# Side-chain replacements in a minibinder against a META domain-containing protein

The starting design was a helical minibinder of 65 residues, set against strands and an adjoining loop of a META domain-containing protein from Bacteroidota. All structures and binding outcomes described here were predicted computationally rather than measured.

Target sequence: MKKVFLSVAILCLAFVSCNSTKSTVKDVSSLEGAWELNYITGPRITFEGLYPEKKPTINFDVKENKISGNSSCNNFMGPLSVEANKINFKDSKIAMTMMACQGSGEGVFMSTLEKVETYKVSEDGKTLSFIMGDVEMMRFTKK

Starting design: PPYANGGKVSEEAYREFLRQARRDPRMRRLLREHPERVERMAREMLQNGFLIFQIIRYLKDFLLQ

The predicted pose of the binder on its target:
């Protein structure tokens, strides 16, 4: 009749080891530096067809709260608008130079940038993804 | 840099920026209150091919909340 005392406490302890997942909250500092585009979703033109000579770039200066870069044609600069993993280019006051451009590469880059909602930096810090919903819209490599 | 003509062009462009910025009361305020930040940003924008009127508009919008 002494079999009841055994079962009480033991199995409850098995759940105390809820591993705190290594949910590394990648903060905005992971964006810091210069990034070169290597993938963009959009028209039925290959990446090499869109950007045959110069690939778009984006640079983050987190301390100054600003972005800068090149659209494949014109240079741009604007404010950095980030909260957690959310990034916003829609209402930003991006200034751009006014060189005449050939092809659609600049237009595709800038219009796709405006659709971006979130970002993700890879664990090794070398890949930046811009995402809309669940769709990777753009991918960059750290320079 | 894409428009480096021996750095002298950048310095001449910065002096011209200052001349035009000083005609604007809000830019005069920015130059008094944030002199180092204004200089860094203006020189960066000049080096990247922005026109002076774009730089003045940008600095007022960005630094005057």
């Amino acid at each position: 009749m002494k079999k009841v005392f055994l079962s009480v406490a033991i199995l409850c302890l098995a759940f105390v080891s809820c591993n705190s997942t290594k949910s590394t909250v990648k903060d905005v500092s992971s964006l810091e530096g210069a990034w070169e585009l290597n993938y963009i979703t959009g028209p039925r033109i290959t990446f090499e067809g869109l950007y045959p000579e110069k690939k778009p770039t984006i640079n983050f200066d987190v301390k100054e709260n600003k972005i800068s870069g090149n659209s494949s044609c014109n240079n741009f600069m604007g404010p950095l608008s980030v909260e957690a993993n959310k990034i916003n280019f829609k209402d930003s006051k991006i200034a751009m130079t006014m060189m005449a451009c050939q092809g659609s590469g600049e237009g595709v880059f800038m219009s796709t940038l405006e659709k971006v909602e979130t970002y993700k930096v890879s664990e090794d810090g070398k890949t930046l993804s811009f995402i809309m919903g669940d769709v990777e819209m753009m991918r960059f490599t750290k320079k | 840099p894409p428009y480096a003509n021996g750095g002298k062009v950048s310095e001449e462009a910065y002096r011209e920026f200052l001349r035009q910025a000083r005609r604007d009361p809000r830019m005069r305020r920015l130059l008094r209150e944030h002199p180092e930040r204004v200089e860094r940003m203006a020189r960066e924008m000049l080096q990247n091919g922005f026109l002076i009127f774009q730089i003045i508009r940008y600095l007022k919008d960005f630094l005057l909340q």

On binder helix 3, Arg37 and Arg40 formed salt bridges with target Glu64, and Glu44 formed one with target Lys66. Binder Glu44 and Met45 rested on target Met77, and binder Asn48 met target Asn75. From the following loop, binder Phe50 lay between target segments Asn75–Met77 and Ala95–Thr97. Helix 4 added Gln54, Tyr58 and Phe62 to the interface.

Each mutant was built from, and compared with, the best design so far, termed the working design. Replacements were always in the binder.

## Phe50Tyr/Phe62Trp

Phe50 had packed against target Asn75–Met77 and Ala95–Thr97, and Phe62 against target Pro79. With Phe50Tyr/Phe62Trp, the modelled complex seemed more loosely bound. No reliable pose emerged. Both replacements kept an aromatic ring, so the added hydroxyl or larger indole may have fitted poorly.

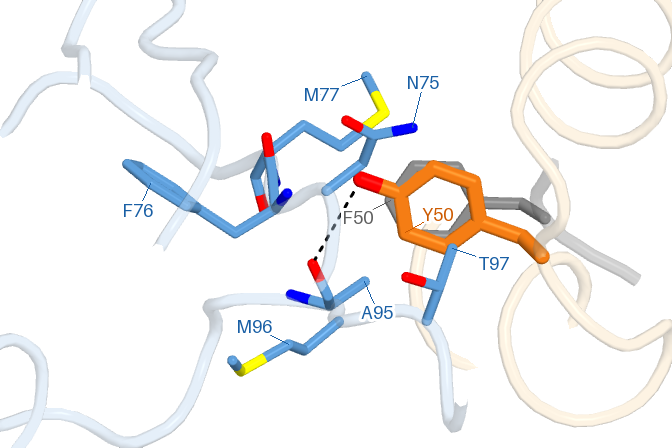
Phe50Tyr beside target Asn75–Met77 and Ala95–Thr97, with the old side chain gray, the new one orange and target residues blue. In every panel, a dashed line is a polar contact in that particular model; some don't hold up in repeat predictions, and the text doesn't count them.

## Arg40Asn/Gln54Met

Arg40 had paired with target Glu64, while Gln54 had hydrogen-bonded to the backbone of target Met96 and touched target Met98. This mutant was predicted to bind far worse than the working design, and its placement was uncertain. Asparagine lacks arginine's charge and methionine lacks glutamine's amide, so either lost polar interaction could have mattered.

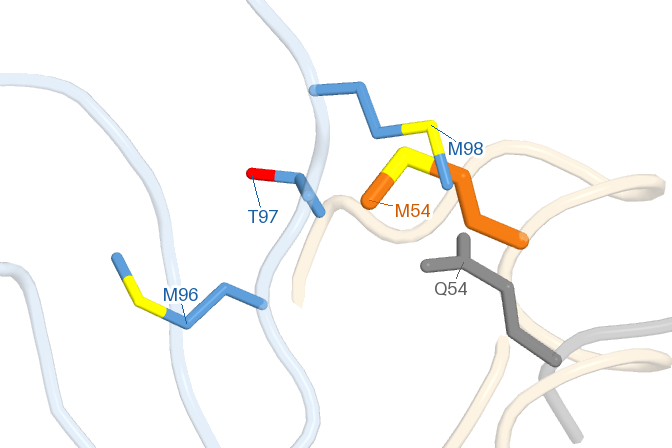
Gln54Met, superposed on the earlier pose, with target Met96, Thr97 and Met98.

## Glu44Gly/Met45Phe

Both original residues had leaned on target Met77, with Glu44 also bridging to target Lys66. Carrying Glu44Gly/Met45Phe, the binder was expected to engage the target much less readily. It found no dependable pose. Glycine removed the charge and may have loosened helix 3, while a rigid ring may have suited the surface less than flexible methionine.

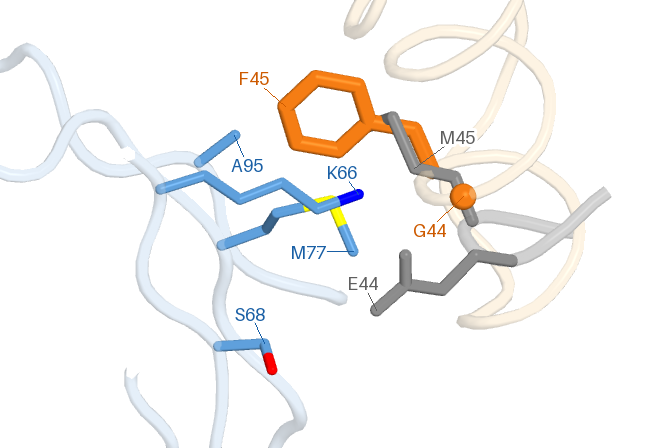
Met45Phe and Glu44Gly with target Lys66, Ser68, Met77 and Ala95.

## Glu44Tyr/Phe50Ala/Asp61Ser

Glu44 had contacted target Lys66 and Met77, Phe50 had spanned the target's strand and loop, and Asp61 had no steady partner. The computed effect on binding was strongly negative, leaving the pose unresolved. Losing both a salt bridge and a broadly packed ring was a plausible cause.

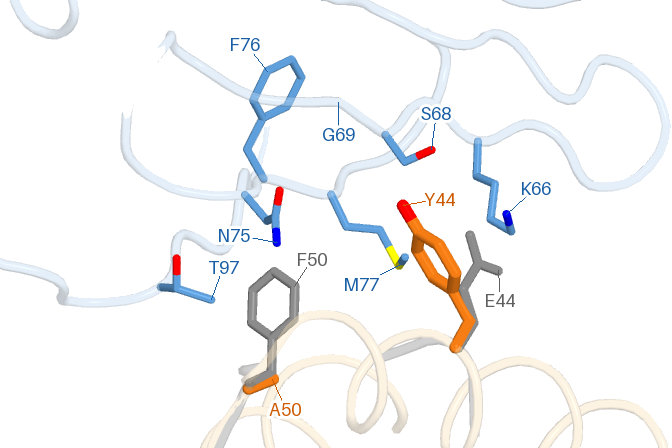
Phe50Ala and Glu44Tyr, superposed on the earlier pose, near target Lys66, Asn75–Met77 and Thr97.

## Glu44Ala/Phe53Tyr

Glu44 had paired with target Lys66 and rested on target Met77, whereas Phe53 on helix 4 had only grazed target Met98. With these replacements, the predicted complex seemed far more loosely bound. Its geometry was uncertain. Since alanine favors helices, the loss of glutamate's contacts was a likelier cause than helix disruption, although Tyr53 could have contributed.

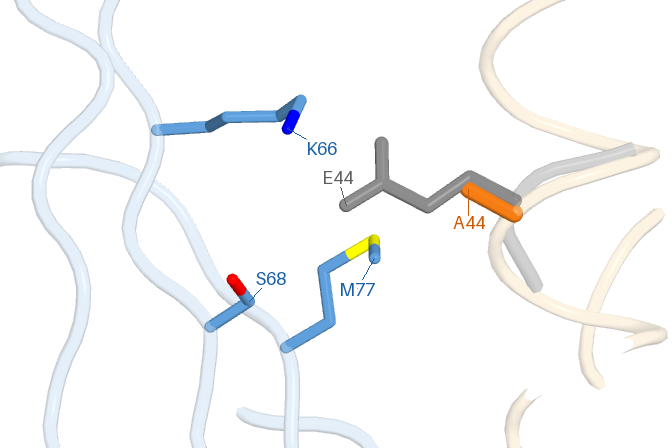
Glu44Ala, superposed on the earlier pose, with target Lys66, Ser68 and Met77.

## Arg40Pro/Met45Ser/Asn48Asp

Along helix 3, Arg40 had met target Glu64 and Met45 target Met77. Asn48 had packed on target Asn75 and hydrogen-bonded to it through its own backbone. According to the prediction, this mutant bound worse than the working design. No trustworthy pose was obtained. Proline may have distorted the helix, serine offered little nonpolar surface, and aspartate added a charge beside a neutral partner.

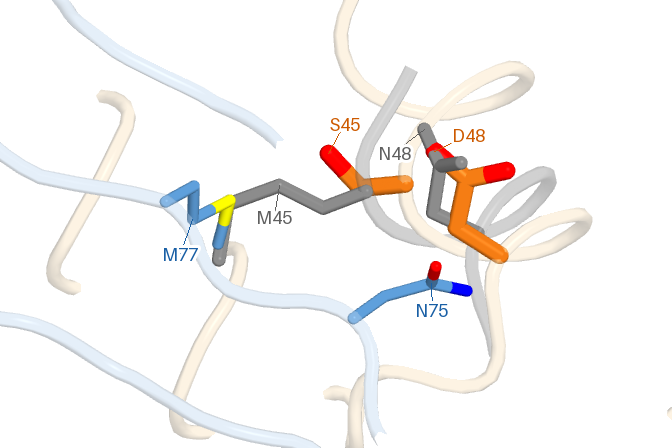
Asn48Asp and Met45Ser with target Asn75 and Met77.

## Leu51Ser/Tyr58Ser

Leu51, in the loop before helix 4, had no lasting target contact, while Tyr58 had covered target Met77 and Gly78. With Leu51Ser/Tyr58Ser, the binder was predicted to bind more readily, and this mutant became the working design.

Ser51 stayed clear of the target, and Ser58 only brushed target Ala95. Binder Phe62 gained contact with target Gly78, while binder Gln54 lost contact with target Met98. These shifts did not readily explain the gain, which could have come from either replacement.

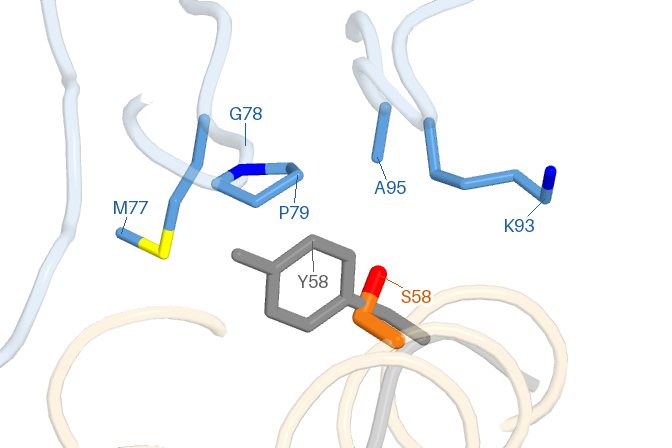
Tyr58Ser with target Met77–Pro79, Lys93 and Ala95.

## Met41Asp/Gln54Glu/Asp61Thr

In the working design, Met41 lay on target Met77, Gln54 bonded to the backbone of target Met96, and Asp61 rested against target Lys93. The predicted effect of replacing them was strongly negative, and no clear pose remained. Aspartate was probably a poor neighbor for the target methionine, and glutamate cannot normally donate a hydrogen bond as glutamine can. Threonine also removed a negative charge near the target lysine.

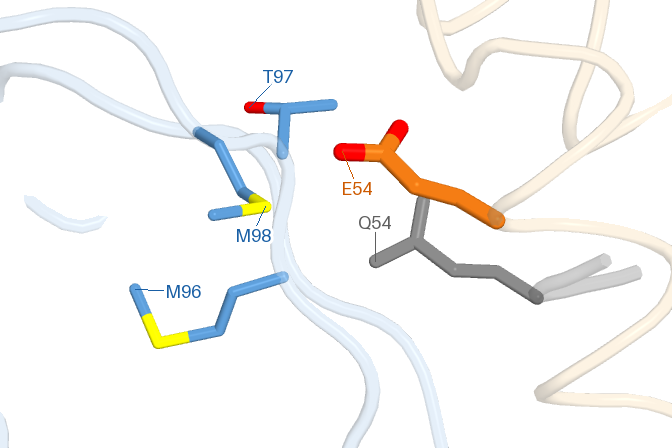
Gln54Glu with target Met96, Thr97 and Met98.

## Phe17Tyr/Arg23Lys/Ser58Phe

Phe17 and Arg23 on helix 1 had no steady target contacts, and Ser58 had just reached target Ala95. With these replacements, the modelled complex seemed far more tightly bound, and the mutant became the working design.

Phe58 packed on target Met77 and Gly78, while Tyr17 and Lys23 remained off the interface. Binder Met41 gained contact with target Lys66, and binder Phe62 left target Gly78. A nonpolar ring likely suited the methionine and the exposed backbone at glycine. The original tyrosine had covered the same spot, however, and neither the absence of its hydroxyl nor the helix 1 replacements were tested alone.

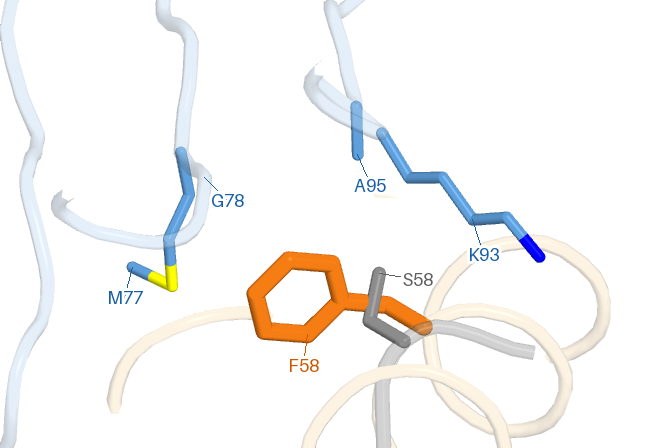
Ser58Phe with target Met77, Gly78, Lys93 and Ala95.

## Met45Tyr/Phe62Gly

Met45 had rested on target Met77, and Phe62 by now lay against target Asn65, Lys66 and Pro79. The mutant was predicted to bind far worse than the working design and could not be placed reliably. Glycine removed a ring well suited to packing on proline, and tyrosine may have crowded the target methionine.

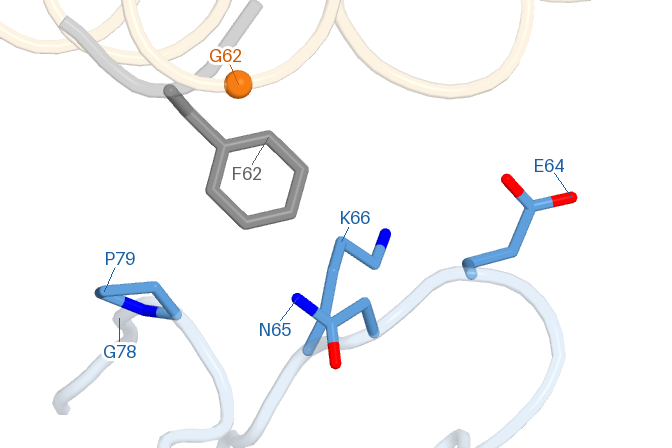
Phe62Gly with target Glu64–Lys66, Gly78 and Pro79.

## Arg37Val/Met45Phe/Phe62Val

Arg37 had paired with target Glu64, Met45 had touched target Met77, and Phe62 had covered target Asn65, Lys66 and Pro79. So altered, the binder was expected to bind much less readily. Its position was unresolved. Valine could supply neither arginine's charge nor phenylalanine's reach, and a ring at position 45 may again have fitted badly.

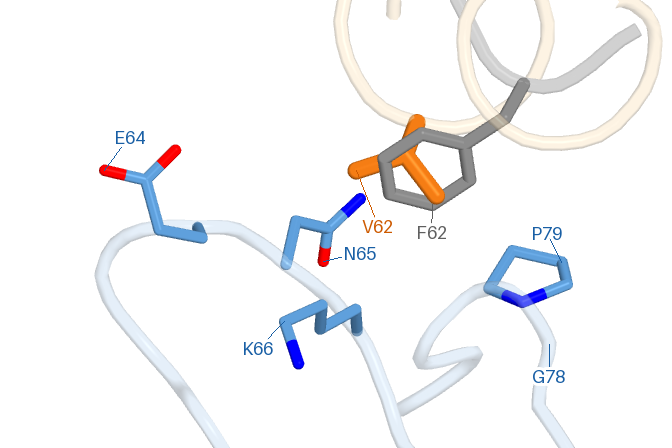
Phe62Val with target Glu64–Lys66, Gly78 and Pro79.

## Asn5His/Lys8Glu

Asn5 and Lys8 sat in the binder's N-terminal loop, without steady target contacts. The computed effect on binding was about neutral, and the working design was retained. His5 and Glu8 likewise had no regular partners, which probably explained why even a charge reversal was tolerated.

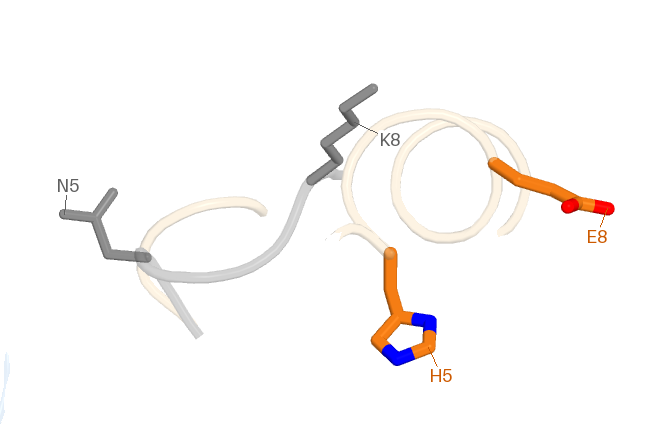
Asn5His and Lys8Glu, with the old binder superposed on the new pose and no target residue near enough to draw.

## Arg37Met/Phe62Glu

Arg37 had formed a salt bridge with target Glu64, and Phe62 had packed on target Asn65, Lys66 and Pro79. With Arg37Met/Phe62Glu, the predicted complex seemed far more loosely bound, and no settled pose appeared. Methionine offered length without charge, while glutamate, despite nearby target lysines, was probably a poor substitute for a flat, nonpolar ring.

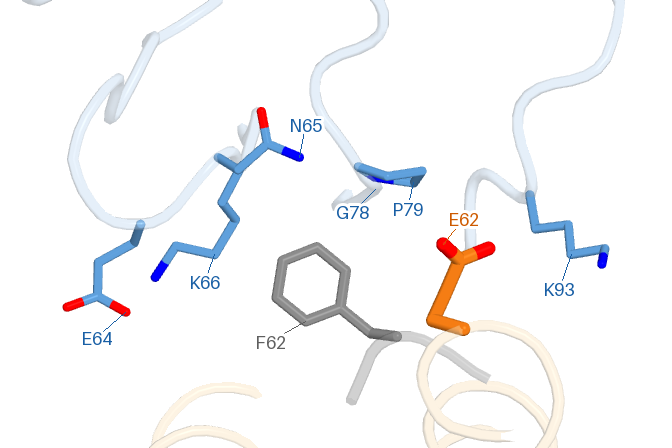
Phe62Glu with target Glu64–Lys66, Gly78, Pro79 and Lys93.

## Glu44Leu/Gly49Ser/Phe62Trp

Glu44 had engaged target Lys66 and Met77, loop residue Gly49 had skimmed target Thr97, and Phe62 had lain on target Asn65, Lys66 and Pro79. According to the prediction, this mutant bound far worse than the working design. Its arrangement was uncertain. Leucine could not keep the salt bridge, serine may have constrained the loop, and tryptophan may have been too bulky.

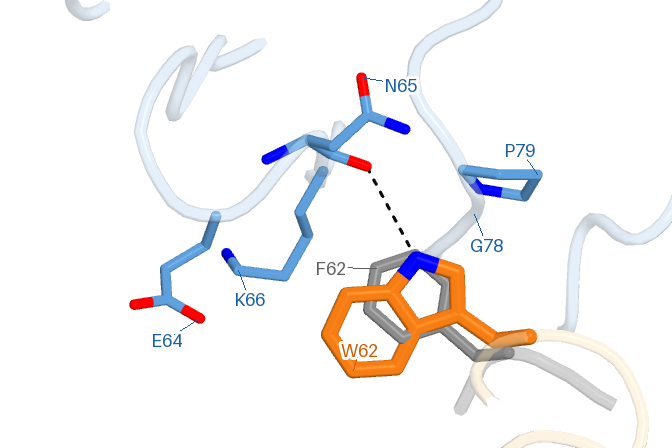
Phe62Trp with target Glu64–Lys66, Gly78 and Pro79.

## Tyr3Met/Gln54Met/Phe58Gln

Tyr3, near the N-terminus, had no steady contact. Gln54 had bonded to the backbone of target Met96, and Phe58 had covered target Met77 and Gly78. With these replacements, the binder was predicted to bind much less readily.

Met3 stayed off the target, and Met54 traded the hydrogen bond for packing on target Ala95. Gln58 also touched that alanine and hydrogen-bonded to the backbones of target Met77 and Lys93. Binder Arg37 gained a bond to the backbone of target Glu64. The new bonds apparently did not offset the lost ring and Gln54 amide.

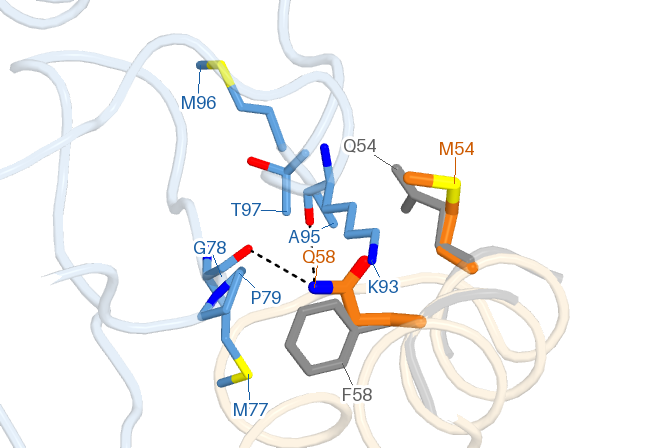
Phe58Gln and Gln54Met with target Met77–Pro79, Lys93 and Ala95–Thr97.

## Pro2Leu/Phe58His/Phe62Thr

Pro2 had no regular partner, Phe58 had packed on target Met77 and Gly78, and Phe62 on target Asn65, Lys66 and Pro79. The computed effect on binding was strongly negative.

Leu2 made no steady contact. His58 touched target Ala95 and hydrogen-bonded to the backbone of target Lys93, while Thr62 met target Pro79 and Lys93. Binder Arg37 again bonded to the backbone of target Glu64. The smaller, more polar pair had shifted toward the target loop, probably giving up more useful packing on the strands.

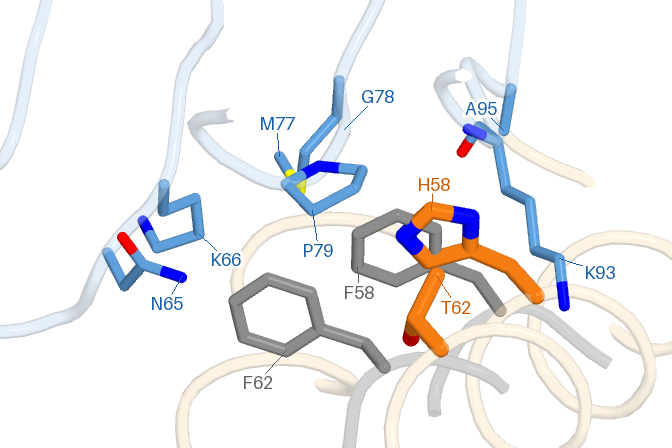
Phe58His and Phe62Thr with target Asn65, Lys66, Met77–Pro79, Lys93 and Ala95.

## Arg37Tyr/Phe50Ala

Arg37 had paired with target Glu64, and Phe50 had nestled against target Asn75, Phe76 and Ala95–Thr97. With Arg37Tyr/Phe50Ala, the modelled complex seemed far more loosely bound. No credible pose was found. Tyrosine could not form the salt bridge, and alanine presumably left the ring's site largely empty.

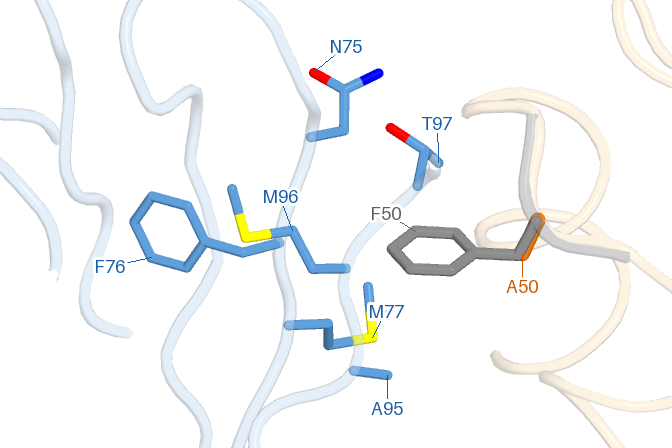
Phe50Ala, superposed on the earlier pose, with target Asn75–Met77 and Ala95–Thr97.

## Phe50Leu/Gln54Ala/Phe58Asn

Phe50 had touched target Asn75, Phe76 and Ala95–Thr97, Gln54 had bonded to the backbone of target Met96, and Phe58 had rested on target Met77 and Gly78. This mutant was predicted to bind far worse than the working design, with no well-defined pose. Leucine stayed hydrophobic but probably could not compensate for losing both rings and the Gln54 hydrogen bond.

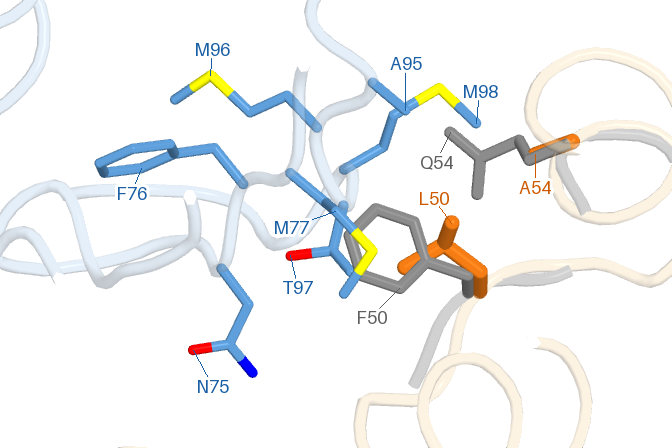
Phe50Leu and Gln54Ala, superposed on the earlier pose, with target Asn75–Met77 and Ala95–Met98.

## Final design and the target's preferences

The best design came from Phe17Tyr/Arg23Lys/Ser58Phe and differed from the start by Phe17Tyr/Arg23Lys/Leu51Ser/Tyr58Phe. It was predicted to bind far better than the starting design, with a confidently modelled interface.

Final design: PPYANGGKVSEEAYREYLRQARKDPRMRRLLREHPERVERMAREMLQNGFSIFQIIRFLKDFLLQ

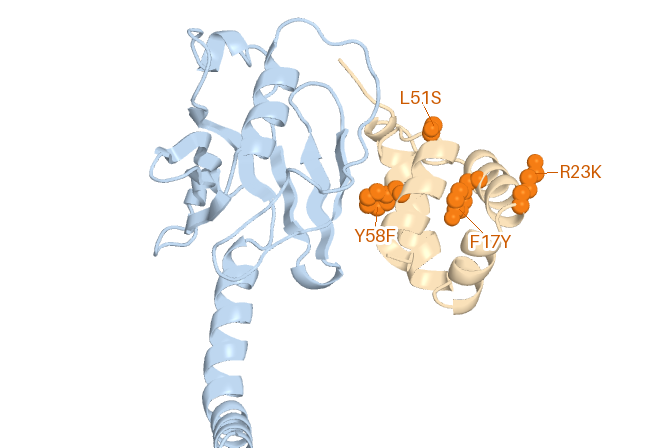
The final complex, with the target pale blue, the binder pale orange and side chains differing from the start as orange spheres.

Because every mutant combined replacements, preferences at individual positions remained inferences. The predictions favored phenylalanine at binder position 50, between target Asn75–Phe76 and Ala95–Thr97; at 58, over target Met77 and Gly78; and at 62, against target Asn65, Lys66 and Pro79. They also favored flexible, nonpolar Met45 on target Met77.

Around this packing, they favored positive Arg37 and Arg40 facing target Glu64, negative Glu44 facing target Lys66, and the amide of Gln54 at the backbone of target Met96. Binder Met41, Asn48 and Asp61 completed the interface, against target Lys66, Asn75 and Lys93, respectively.

The predictions disfavored mutants that removed the salt bridges, put a ring at position 45, or exchanged Phe50 or Phe62 for smaller residues or larger aromatics. Trading Phe58 for a polar residue also accompanied weaker predicted binding, even where new backbone hydrogen bonds formed.